# Fitting an antibody to ribosomal protein bS16

A site that mixes nonpolar side chains, charges and exposed backbone poses a problem of compensation: a binder must cover the hydrophobic surface while replacing the hydrogen bonds that nearby polar groups made to water. The bacterial small ribosomal subunit protein bS16 presented such a site, spread across helix, strand and loop, to an antibody Fv.

Target sequence: MVIVRLARGGSKKRPFFNIHVCDSRTRRDGRFIERLGYYNPVAAGQATRLVVDLERLAFWQSNGAQLSDTVARLVKEFKAQPAAEAPAAE

Starting Fv: VH: EVQLVESGGGLVQPGGSLRLSCAASGFDIFIYWIHWVRQAPGKGLEWVASIHPLAEITSYADSVKGRFTISADTSKNTAYLQMNSLRAEDTAVYYCARTSLGVGTSDDATNALPYWGQGTLVTVSS VL: DIQMTQSPSSLSASVGDRVTITCRASQSISNFLAWYQQKPGKAPKLLIYSASSLASGVPSRFSGSRSGTDFTLTISSLQPEDFATYYCQQSYSDMTFGQGTKVEIK

Here is the predicted structure of the unmutated complex.
């Protein structure tokens, strides 16, 4: 079964979360099929904190991948942000 | 719509305790920084405490360390500030505020506070 | 602990005046500085983030700039709704606010 889950990295005081497509039967040892993005809650300054590849996510969901609760929360919030469209043609 | 609503303020004697609530709607507090900022009557803004529930990080201003505890209940989408050993100088309006999620738009890429509640008044008086 | 020294503490101005408020950080904070407007009885409103970027819905008469550890908020032509108290805030390490600048009608 294919799942999309967070992989916690970084340190205890400076955590970093990758968004990974994984086989749920695979042992937890950092292995993953594809990285769809990341969440860095302690990113400095103007650094982007949350990145989600929505096209690749849609591909995996259409193929039966399930989202962990936390990934589902992040994706819902990512989609709820105003679309990051380039400044209007002008 | 993002909203933050503080509650639990009131009159309390020095040495007493209060718990403030910050009820959030329109977003999931589990994945955001939530802050408490206070303002004494006629004075400026003072940061009090911060929490990121997913990252399991809390931090406190020196003036409140050991007396105040910030926490979150994700199932209620609510953050809390437990205030113990209250002093007269803790008298203030207490705001909760949220940062942006940081998805690459201008407001989203900062540690600034675009979202604030309306505040709840805490009065510590003998 | 990063100190933010804001000046002046108050000023009097007329509608149409150019107003400048400064904030100095006790150490380098890069561009991690925001400006807020607060009217009596209301929560603060974000005006400027990242030292010079205008927040959504904020009039273009507001601008911010940085020179080293010195930060400036400028109101190019003061309007009646701009009479308020203004605060700077660093976000480089935890959070520190300046003491505030009250802008009053002359």
């Amino acid at each position: 079964m294919v799942i999309v889950r967070l992989a916690r990295g970084g340190s205890k005081k400076r955590p970093f979360f990758n968004i990974h497509v994984c086989d749920s039967r695979t042992r937890r040892d950092g292995r993953f099929i594809e990285r769809l993005g990341y969440y860095n809650p302690v990113a400095a300054g103007q650094a982007t904190r949350l990145v989600v590849d929505l096209e690749r996510l849609a591909f995996w969901q259409s193929n039966g991948a399930q989202l962990s609760d936390t990934v589902a929360r992040l994706v819902k919030e990512f989609k709820a942000q105003p679309a990051a469209e380039a400044p209007a043609a002008e | 719509e993002v909203q933050l609503v503080e509650s639990g303020g009131g009159l309390v004697q020095p040495g007493g305790s209060l718990r403030l609530s910050c009820a959030a709607s329109g977003f999931d507090i589990f994945i955001y920084w939530i802050h408490w900022v206070r303002q004494a009557p006629g004075k400026g803004l003072e940061w009090v405490a911060s929490i990121h529930p997913l990252a399991e990080i809390t931090s406190y201003a020196d003036s409140v360390k050991g007396r105040f505890t910030i926490s979150a209940d994700t199932s209620k989408n609510t953050a809390y500030l437990q205030m113990n050993s209250l002093r007269a100088e803790d008298t203030a309006v207490y705001y909760c505020a949220r940062t942006s999620l940081g998805v690459g738009t201008s407001d989203d890429a900062t540690n600034a506070l675009p979202y604030w509640g309306q505040g709840t008044l805490v009065t510590v008086s003998s | 602990d990063i100190q933010m020294t804001q000046s002046p503490s108050s000023l009097s101005a007329s509608v149409g005046d150019r107003v400048t408020i400064t904030c100095r950080a006790s150490q380098s904070i890069s561009n991690f500085l925001a400006w807020y407007q607060q009217k009596p009885g209301k929560a603060p409103k974000l005006l400027i983030y990242s030292a010079s970027s205008l927040a959504s819905g904020v009039p273009s008469r507001f601008s911010g700039s940085r020179s080293g550890t010195d930060f400036t908020l400028t109101i190019s032509s003061l309007q009646p709704e701009d009479f308020a108290t203004y605060y700077c805030q660093q976000s480089y390490s935890d959070m520190t606010f300046g003491q505030g600048t009250k802008v009053e009608i002359k």

All complexes described here were computer models, and every outcome was predicted from them rather than measured. HC and LC mark residues of the antibody's heavy and light chains, numbered sequentially along each, and residues without a prefix belong to the target. Each mutant was made from and compared with the baseline, the best design up to that point.

## HC G102D

HC G102, in CDR-H3, made a backbone-to-backbone hydrogen bond with R49. Swapping it for aspartate was predicted to be harmful, and the starting design remained the baseline. The mutant could not be placed reliably on the target, so crowding of the paired backbones was only a possible explanation.

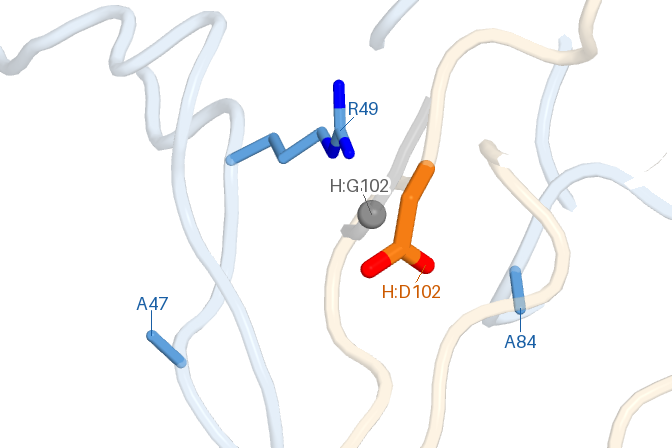
HC G102D with target A47, R49 and A84; close-ups show the old side chain in gray, the new one in orange and target residues in blue. Here and below, any dashes link polar atoms that lie close in one sampled model; the text goes by what most predictions agree on, which may be fewer bonds.

## HC D28G

In CDR-H1, HC D28 lay against R73 and formed a salt bridge with it. The glycine mutant underperformed in silico and was set aside. Its position on the target was uncertain, but removing the carboxylate presumably cost the arginine a charge partner.

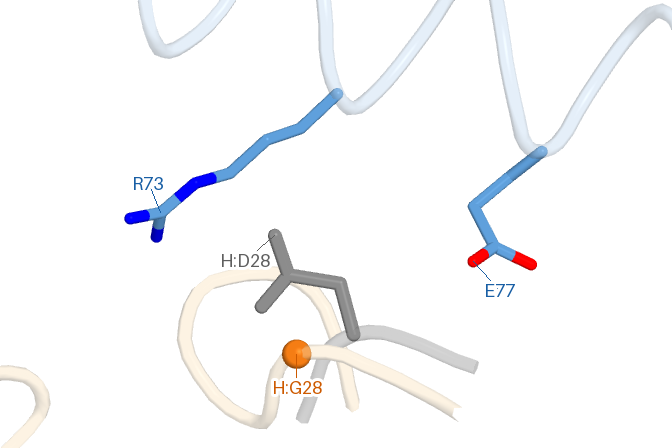
HC D28G with target R73 and E77.

## LC S53Y

LC S53, in CDR-L2, only grazed the target loop residue Q46. Tyrosine brought a predicted gain and entered the baseline. It hydrogen-bonded to Q46 and rested against both Q46 and P87, probably because it spanned a gap that serine could not. Elsewhere, HC S106 met E85, and HC T110 gained a hydrogen bond to the G45 backbone.

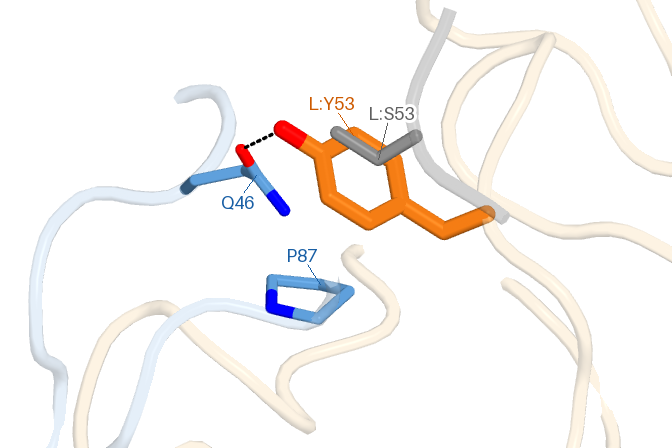
LC S53Y with target Q46 and P87.

## HC I31F

HC I31, in CDR-H1, hydrogen-bonded to Y39 through its backbone and leaned on the helical residues L74 and E77. The calculation favored phenylalanine, which was carried forward. The ring kept those contacts and also covered T70 and R73, suggesting that a broad nonpolar face suited this helix. Its neighbors adjusted: HC D28 traded packing against R73 for packing and a backbone hydrogen bond with E77, and HC F30 left T70. HC T110 also lost its bond to G45.

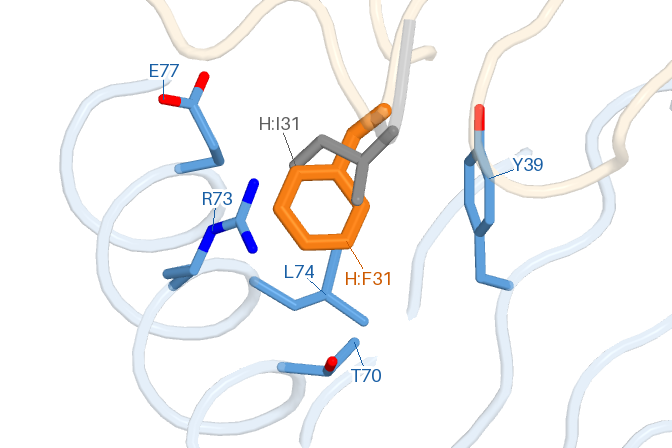
HC I31F with target Y39, T70, R73, L74 and E77.

## HC T105P

HC T105 sat in CDR-H3 without any lasting target contact. The proline mutant was predicted to bind better and became the baseline. Proline merely brushed Q46, while HC A55 lost contact with P15 and HC D28 came near the like charge of E77. These contacts did not explain the gain; proline may have restricted the loop to a useful shape.

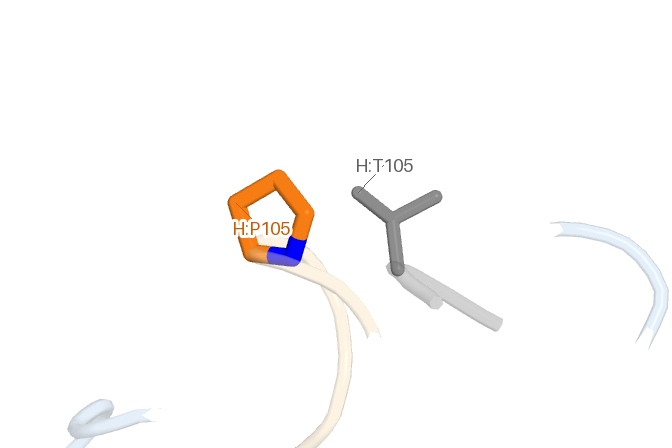
HC T105P, with the old binder laid onto the new pose and no target residue close enough to draw.

## HC F30T, I57F and N111T

This mutant altered all three heavy-chain CDRs. In the baseline, HC F30 lay against R73, HC I57 covered P15, and HC N111 made glancing contact with R49. The combination was predicted to bind far worse and was dropped. HC T30 hydrogen-bonded to R73, HC T111 stayed marginal to R49, and HC F57 left P15 to skim K12 and K13, although HC A55 picked up P15. Poorer nonpolar packing was a plausible cause, but no single swap could be blamed.

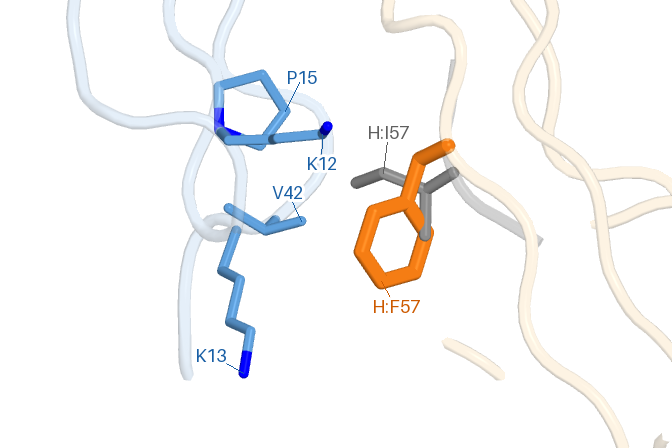
HC I57F with target K12, K13, P15 and V42.

## HC F27T, F31D and I57R

HC F27 scarcely reached E77, whereas HC F31 bonded to Y39 through its backbone and covered T70, R73, L74 and E77. HC I57 rested on P15. Together the three swaps produced a large predicted loss, and none was kept. No dependable model of the complex emerged. Placing charges at two nonpolar contacts, including an acid near E77, may have been costly, though the effects could not be separated.

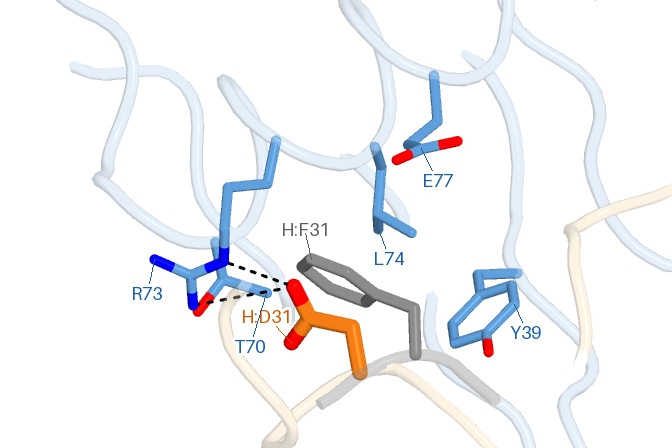
HC F31D with target Y39, T70, R73, L74 and E77.

## HC F31Y

This swap added a hydroxyl to the HC F31 ring, which lay across T70, R73, L74 and E77. The calculation strongly disfavored it, so phenylalanine stayed. The mutant's contacts could not be assigned with confidence. One inference was that the ring occupied a snug site with neither room nor a hydrogen-bond partner for the hydroxyl.

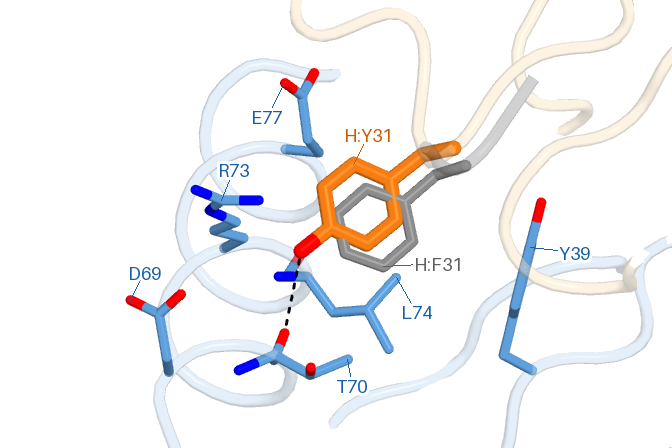
HC F31Y with target Y39, D69, T70, R73, L74 and E77.

## HC F30L, S106G and N111D

Before these swaps, HC F30 leaned on R73, HC S106 had no persistent partner, and HC N111 just reached R49. The triple mutant outperformed the baseline in silico and replaced it. HC L30 still contacted R73 and HC G106 remained free of the target, while HC D111 formed a salt bridge with R49 and a hydrogen bond to the G45 backbone.

Elsewhere, HC V103 reached A83, HC D108 hydrogen-bonded to Q46, and the charge of HC D28 no longer lay close to that of E77, although HC T110 lost a backbone hydrogen bond to R49. The new charge pair offered a likely explanation, but the gain belonged to the three swaps jointly.

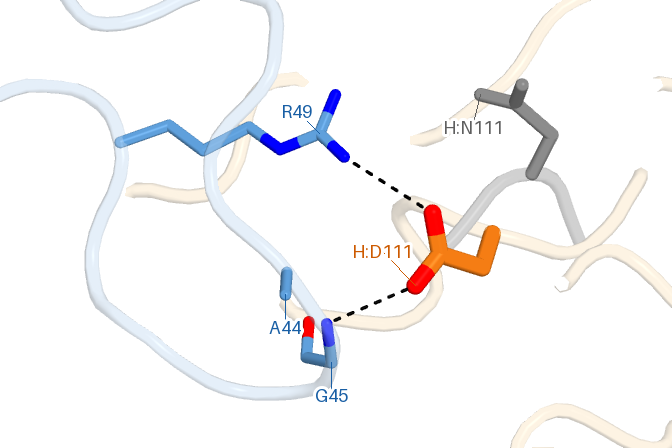
HC N111D with target A44, G45 and R49.

## HC G102A

In this baseline, the backbone of HC G102 paired with those of R49 and L50. Adding alanine's methyl group was predicted to be very harmful, and glycine was retained. Alanine kept the bond to R49 and pressed against that residue, but the L50 bond disappeared, as did the bond from HC D108 to Q46. Even a small side chain seemed to obstruct full backbone pairing.

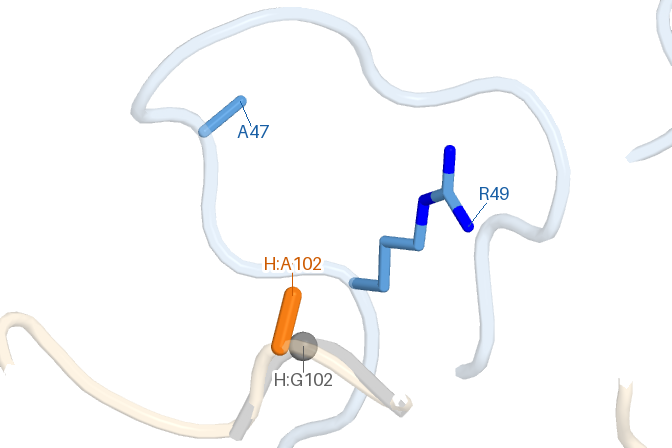
HC G102A with target A47 and R49.

## HC G106L

HC G106, further along CDR-H3, made no sustained contact with the target. With leucine there, the antibody was predicted to bind worse, and the baseline stood. Leucine found no partner either, and HC V103 lost A83. The effect was probably indirect, perhaps arising from a change in loop shape.

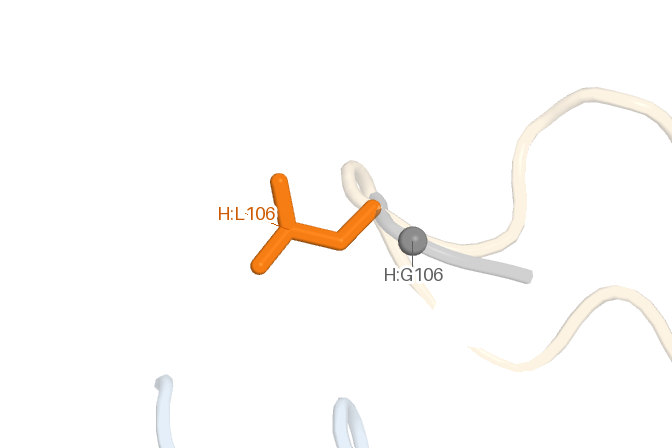
HC G106L, with no target residue close enough to draw.

## HC G104Q

HC G104, in the same loop, lightly touched A83. The swap to glutamine gave a predicted loss and was not adopted. The new side chain only brushed T48, and HC V103 again parted from A83. Glycine may have permitted a turn that held its neighbor against the target.

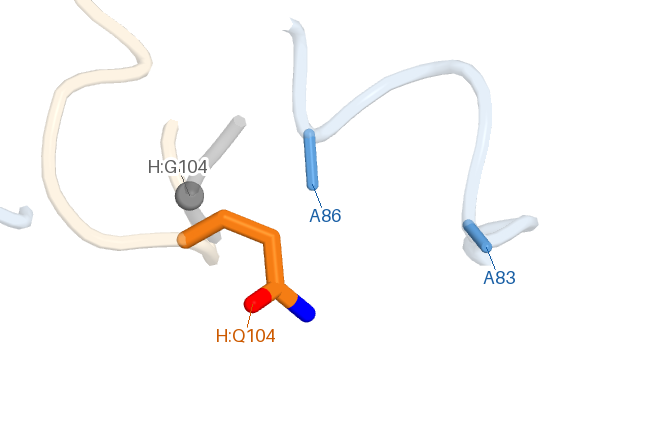
HC G104Q with target A83 and A86.

## HC D111T

HC D111 held a salt bridge with R49 and a hydrogen bond to the G45 backbone. Threonine was disfavored by the calculation, so aspartate remained. The mutant lost both interactions, keeping only faint contact with R49 at this position. HC T110 gained a hydrogen bond to R49, and HC V103 lost A83. This single swap supported the inference that a carboxylate beside R49 was useful in its own right.

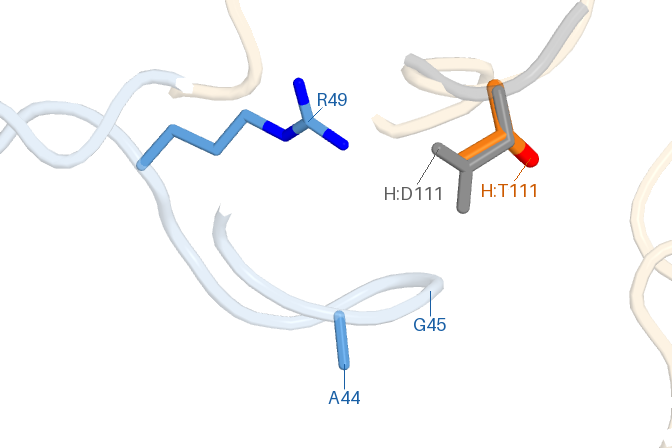
HC D111T with target A44, G45 and R49.

## HC G102L

Leucine next replaced HC G102, the backbone partner of R49 and L50. This mutant underperformed by a wide margin in silico and was discarded. Leucine made neither backbone bond and settled against F78 and Q81, while HC V103 lost L50, F78 and Q81. It appeared to have displaced its neighbor at the cost of the pairing, consistent with the preference for glycine over aspartate and alanine.

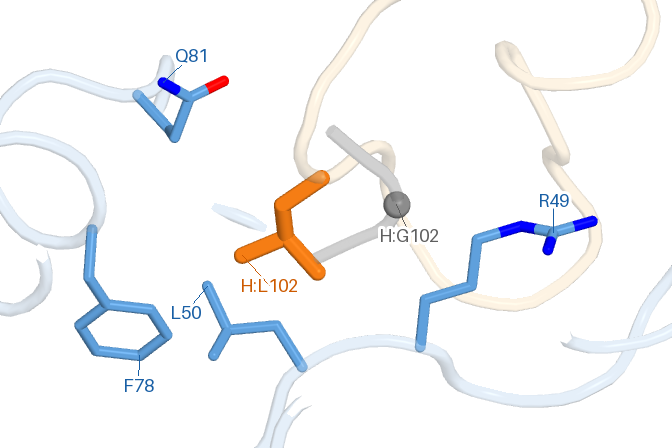
HC G102L with target R49, L50, F78 and Q81.

## HC D107Q

HC D107, in CDR-H3, rested against Q81. A predicted loss followed the swap to glutamine, leaving the baseline unchanged. Glutamine only skimmed Q81 and P82. Although HC A55 gained contact with P41, HC L101 lost Y39, HC V103 lost A83, and HC D108 lost its bond to Q46. The spread of these changes suggested that aspartate helped to position the loop.

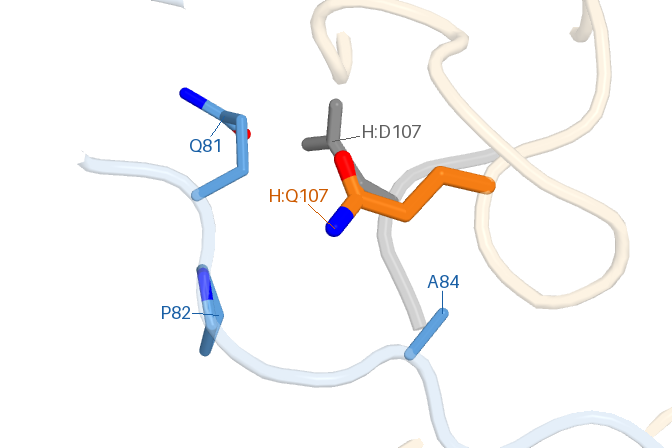
HC D107Q with target Q81, P82 and A84.

## HC Y32I

HC Y32, in CDR-H1, lay against E77 and hydrogen-bonded to it. Isoleucine was predicted to be harmful and was not carried forward. It gave up E77 for a marginal contact with Y39, and HC L101 lost its own contact with Y39. The likely reason was that a shorter hydrocarbon side chain offered neither the reach nor the hydrogen-bond donor of tyrosine.

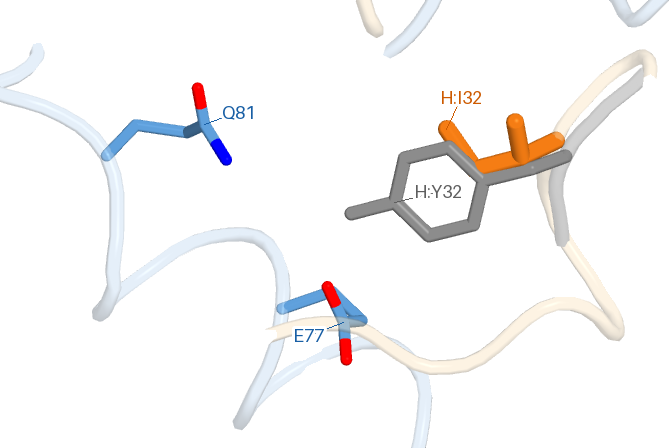
HC Y32I with target E77 and Q81.

## HC F31L, I57Y and D107L

HC F31 contacted Y39, T70, R73, L74 and E77, while HC I57 lay on P15 and HC D107 on Q81. The calculation strongly disfavored the three swaps together, and the baseline was kept. HC L31 preserved the backbone bond to Y39 but covered only L74 and E77. HC Y57 moved from P15 to K13, and HC L107 had no stable partner. HC V103 also lost A83, and the hydrogen bonds from HC D108 to Q46 and HC T110 to G45 disappeared. Losses across several loops probably contributed, though no swap's share was isolated.

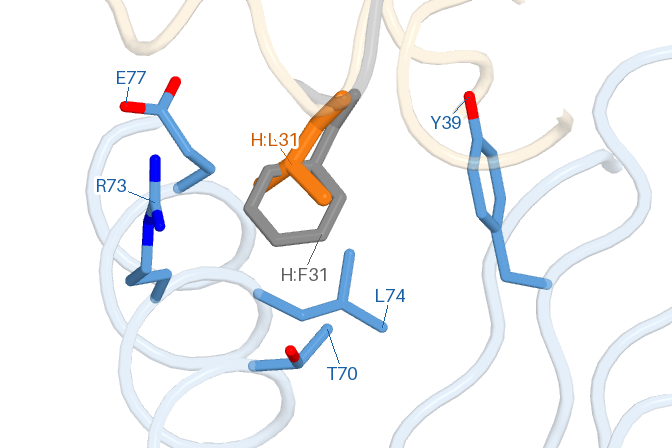
HC F31L with target Y39, T70, R73, L74 and E77.

## HC F30L, I31F, T105P, S106G and N111D with LC S53Y

The best design overall carried these six swaps. It was predicted to bind far better than the starting Fv, and its interface was modeled with confidence.

Final Fv: VH: EVQLVESGGGLVQPGGSLRLSCAASGFDILFYWIHWVRQAPGKGLEWVASIHPLAEITSYADSVKGRFTISADTSKNTAYLQMNSLRAEDTAVYYCARTSLGVGPGDDATDALPYWGQGTLVTVSS VL: DIQMTQSPSSLSASVGDRVTITCRASQSISNFLAWYQQKPGKAPKLLIYSASYLASGVPSRFSGSRSGTDFTLTISSLQPEDFATYYCQQSYSDMTFGQGTKVEIK

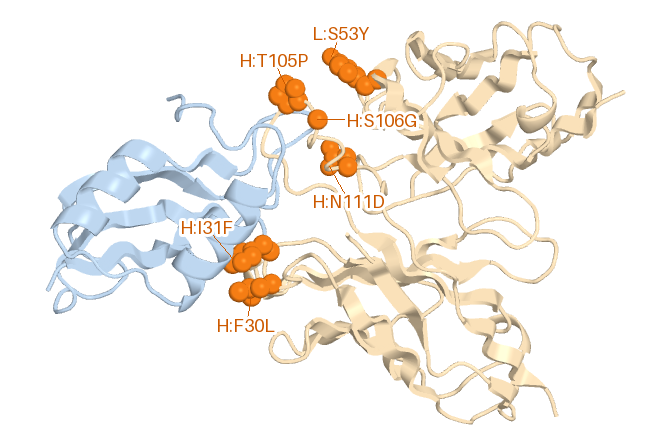
The whole final complex, with the target in pale blue, the binder in pale orange and the side chains that differ from the start as orange spheres.

Against the target helix, the predictions favored a broad nonpolar ring flanked by polar partners. Phenylalanine at HC 31 covered the surface from T70 to E77 along with Y39, aspartate at HC 28 paired with R73, and tyrosine at HC 32 hydrogen-bonded to E77. HC I57 covered P15, but its replacements were tested only in combinations. HC W33, H52 and L54 added contacts around P41, Y39, L6 and F17 and were never varied.

Along R49 and L50, the predictions favored glycine at HC 102 for backbone pairing, with the nonpolar HC L101 and V103 packed on either side. The adjoining target loop was best served by aspartate at HC 111, facing R49, and tyrosine at LC 53, reaching Q46. Positions with little direct contact also mattered: HC G104, P105, G106 and D107 were each preferred to the alternative compared singly, probably because they shaped CDR-H3.

The calculations argued against any of the tested side chains at HC 102, a hydroxyl on the HC 31 ring, bulk at HC 104 or 106, and removal of the polar partners of R49, R73 and E77. Larger side chains were favored where they reached open target surface, and disfavored where the interface appeared to depend on a close approach of the backbone.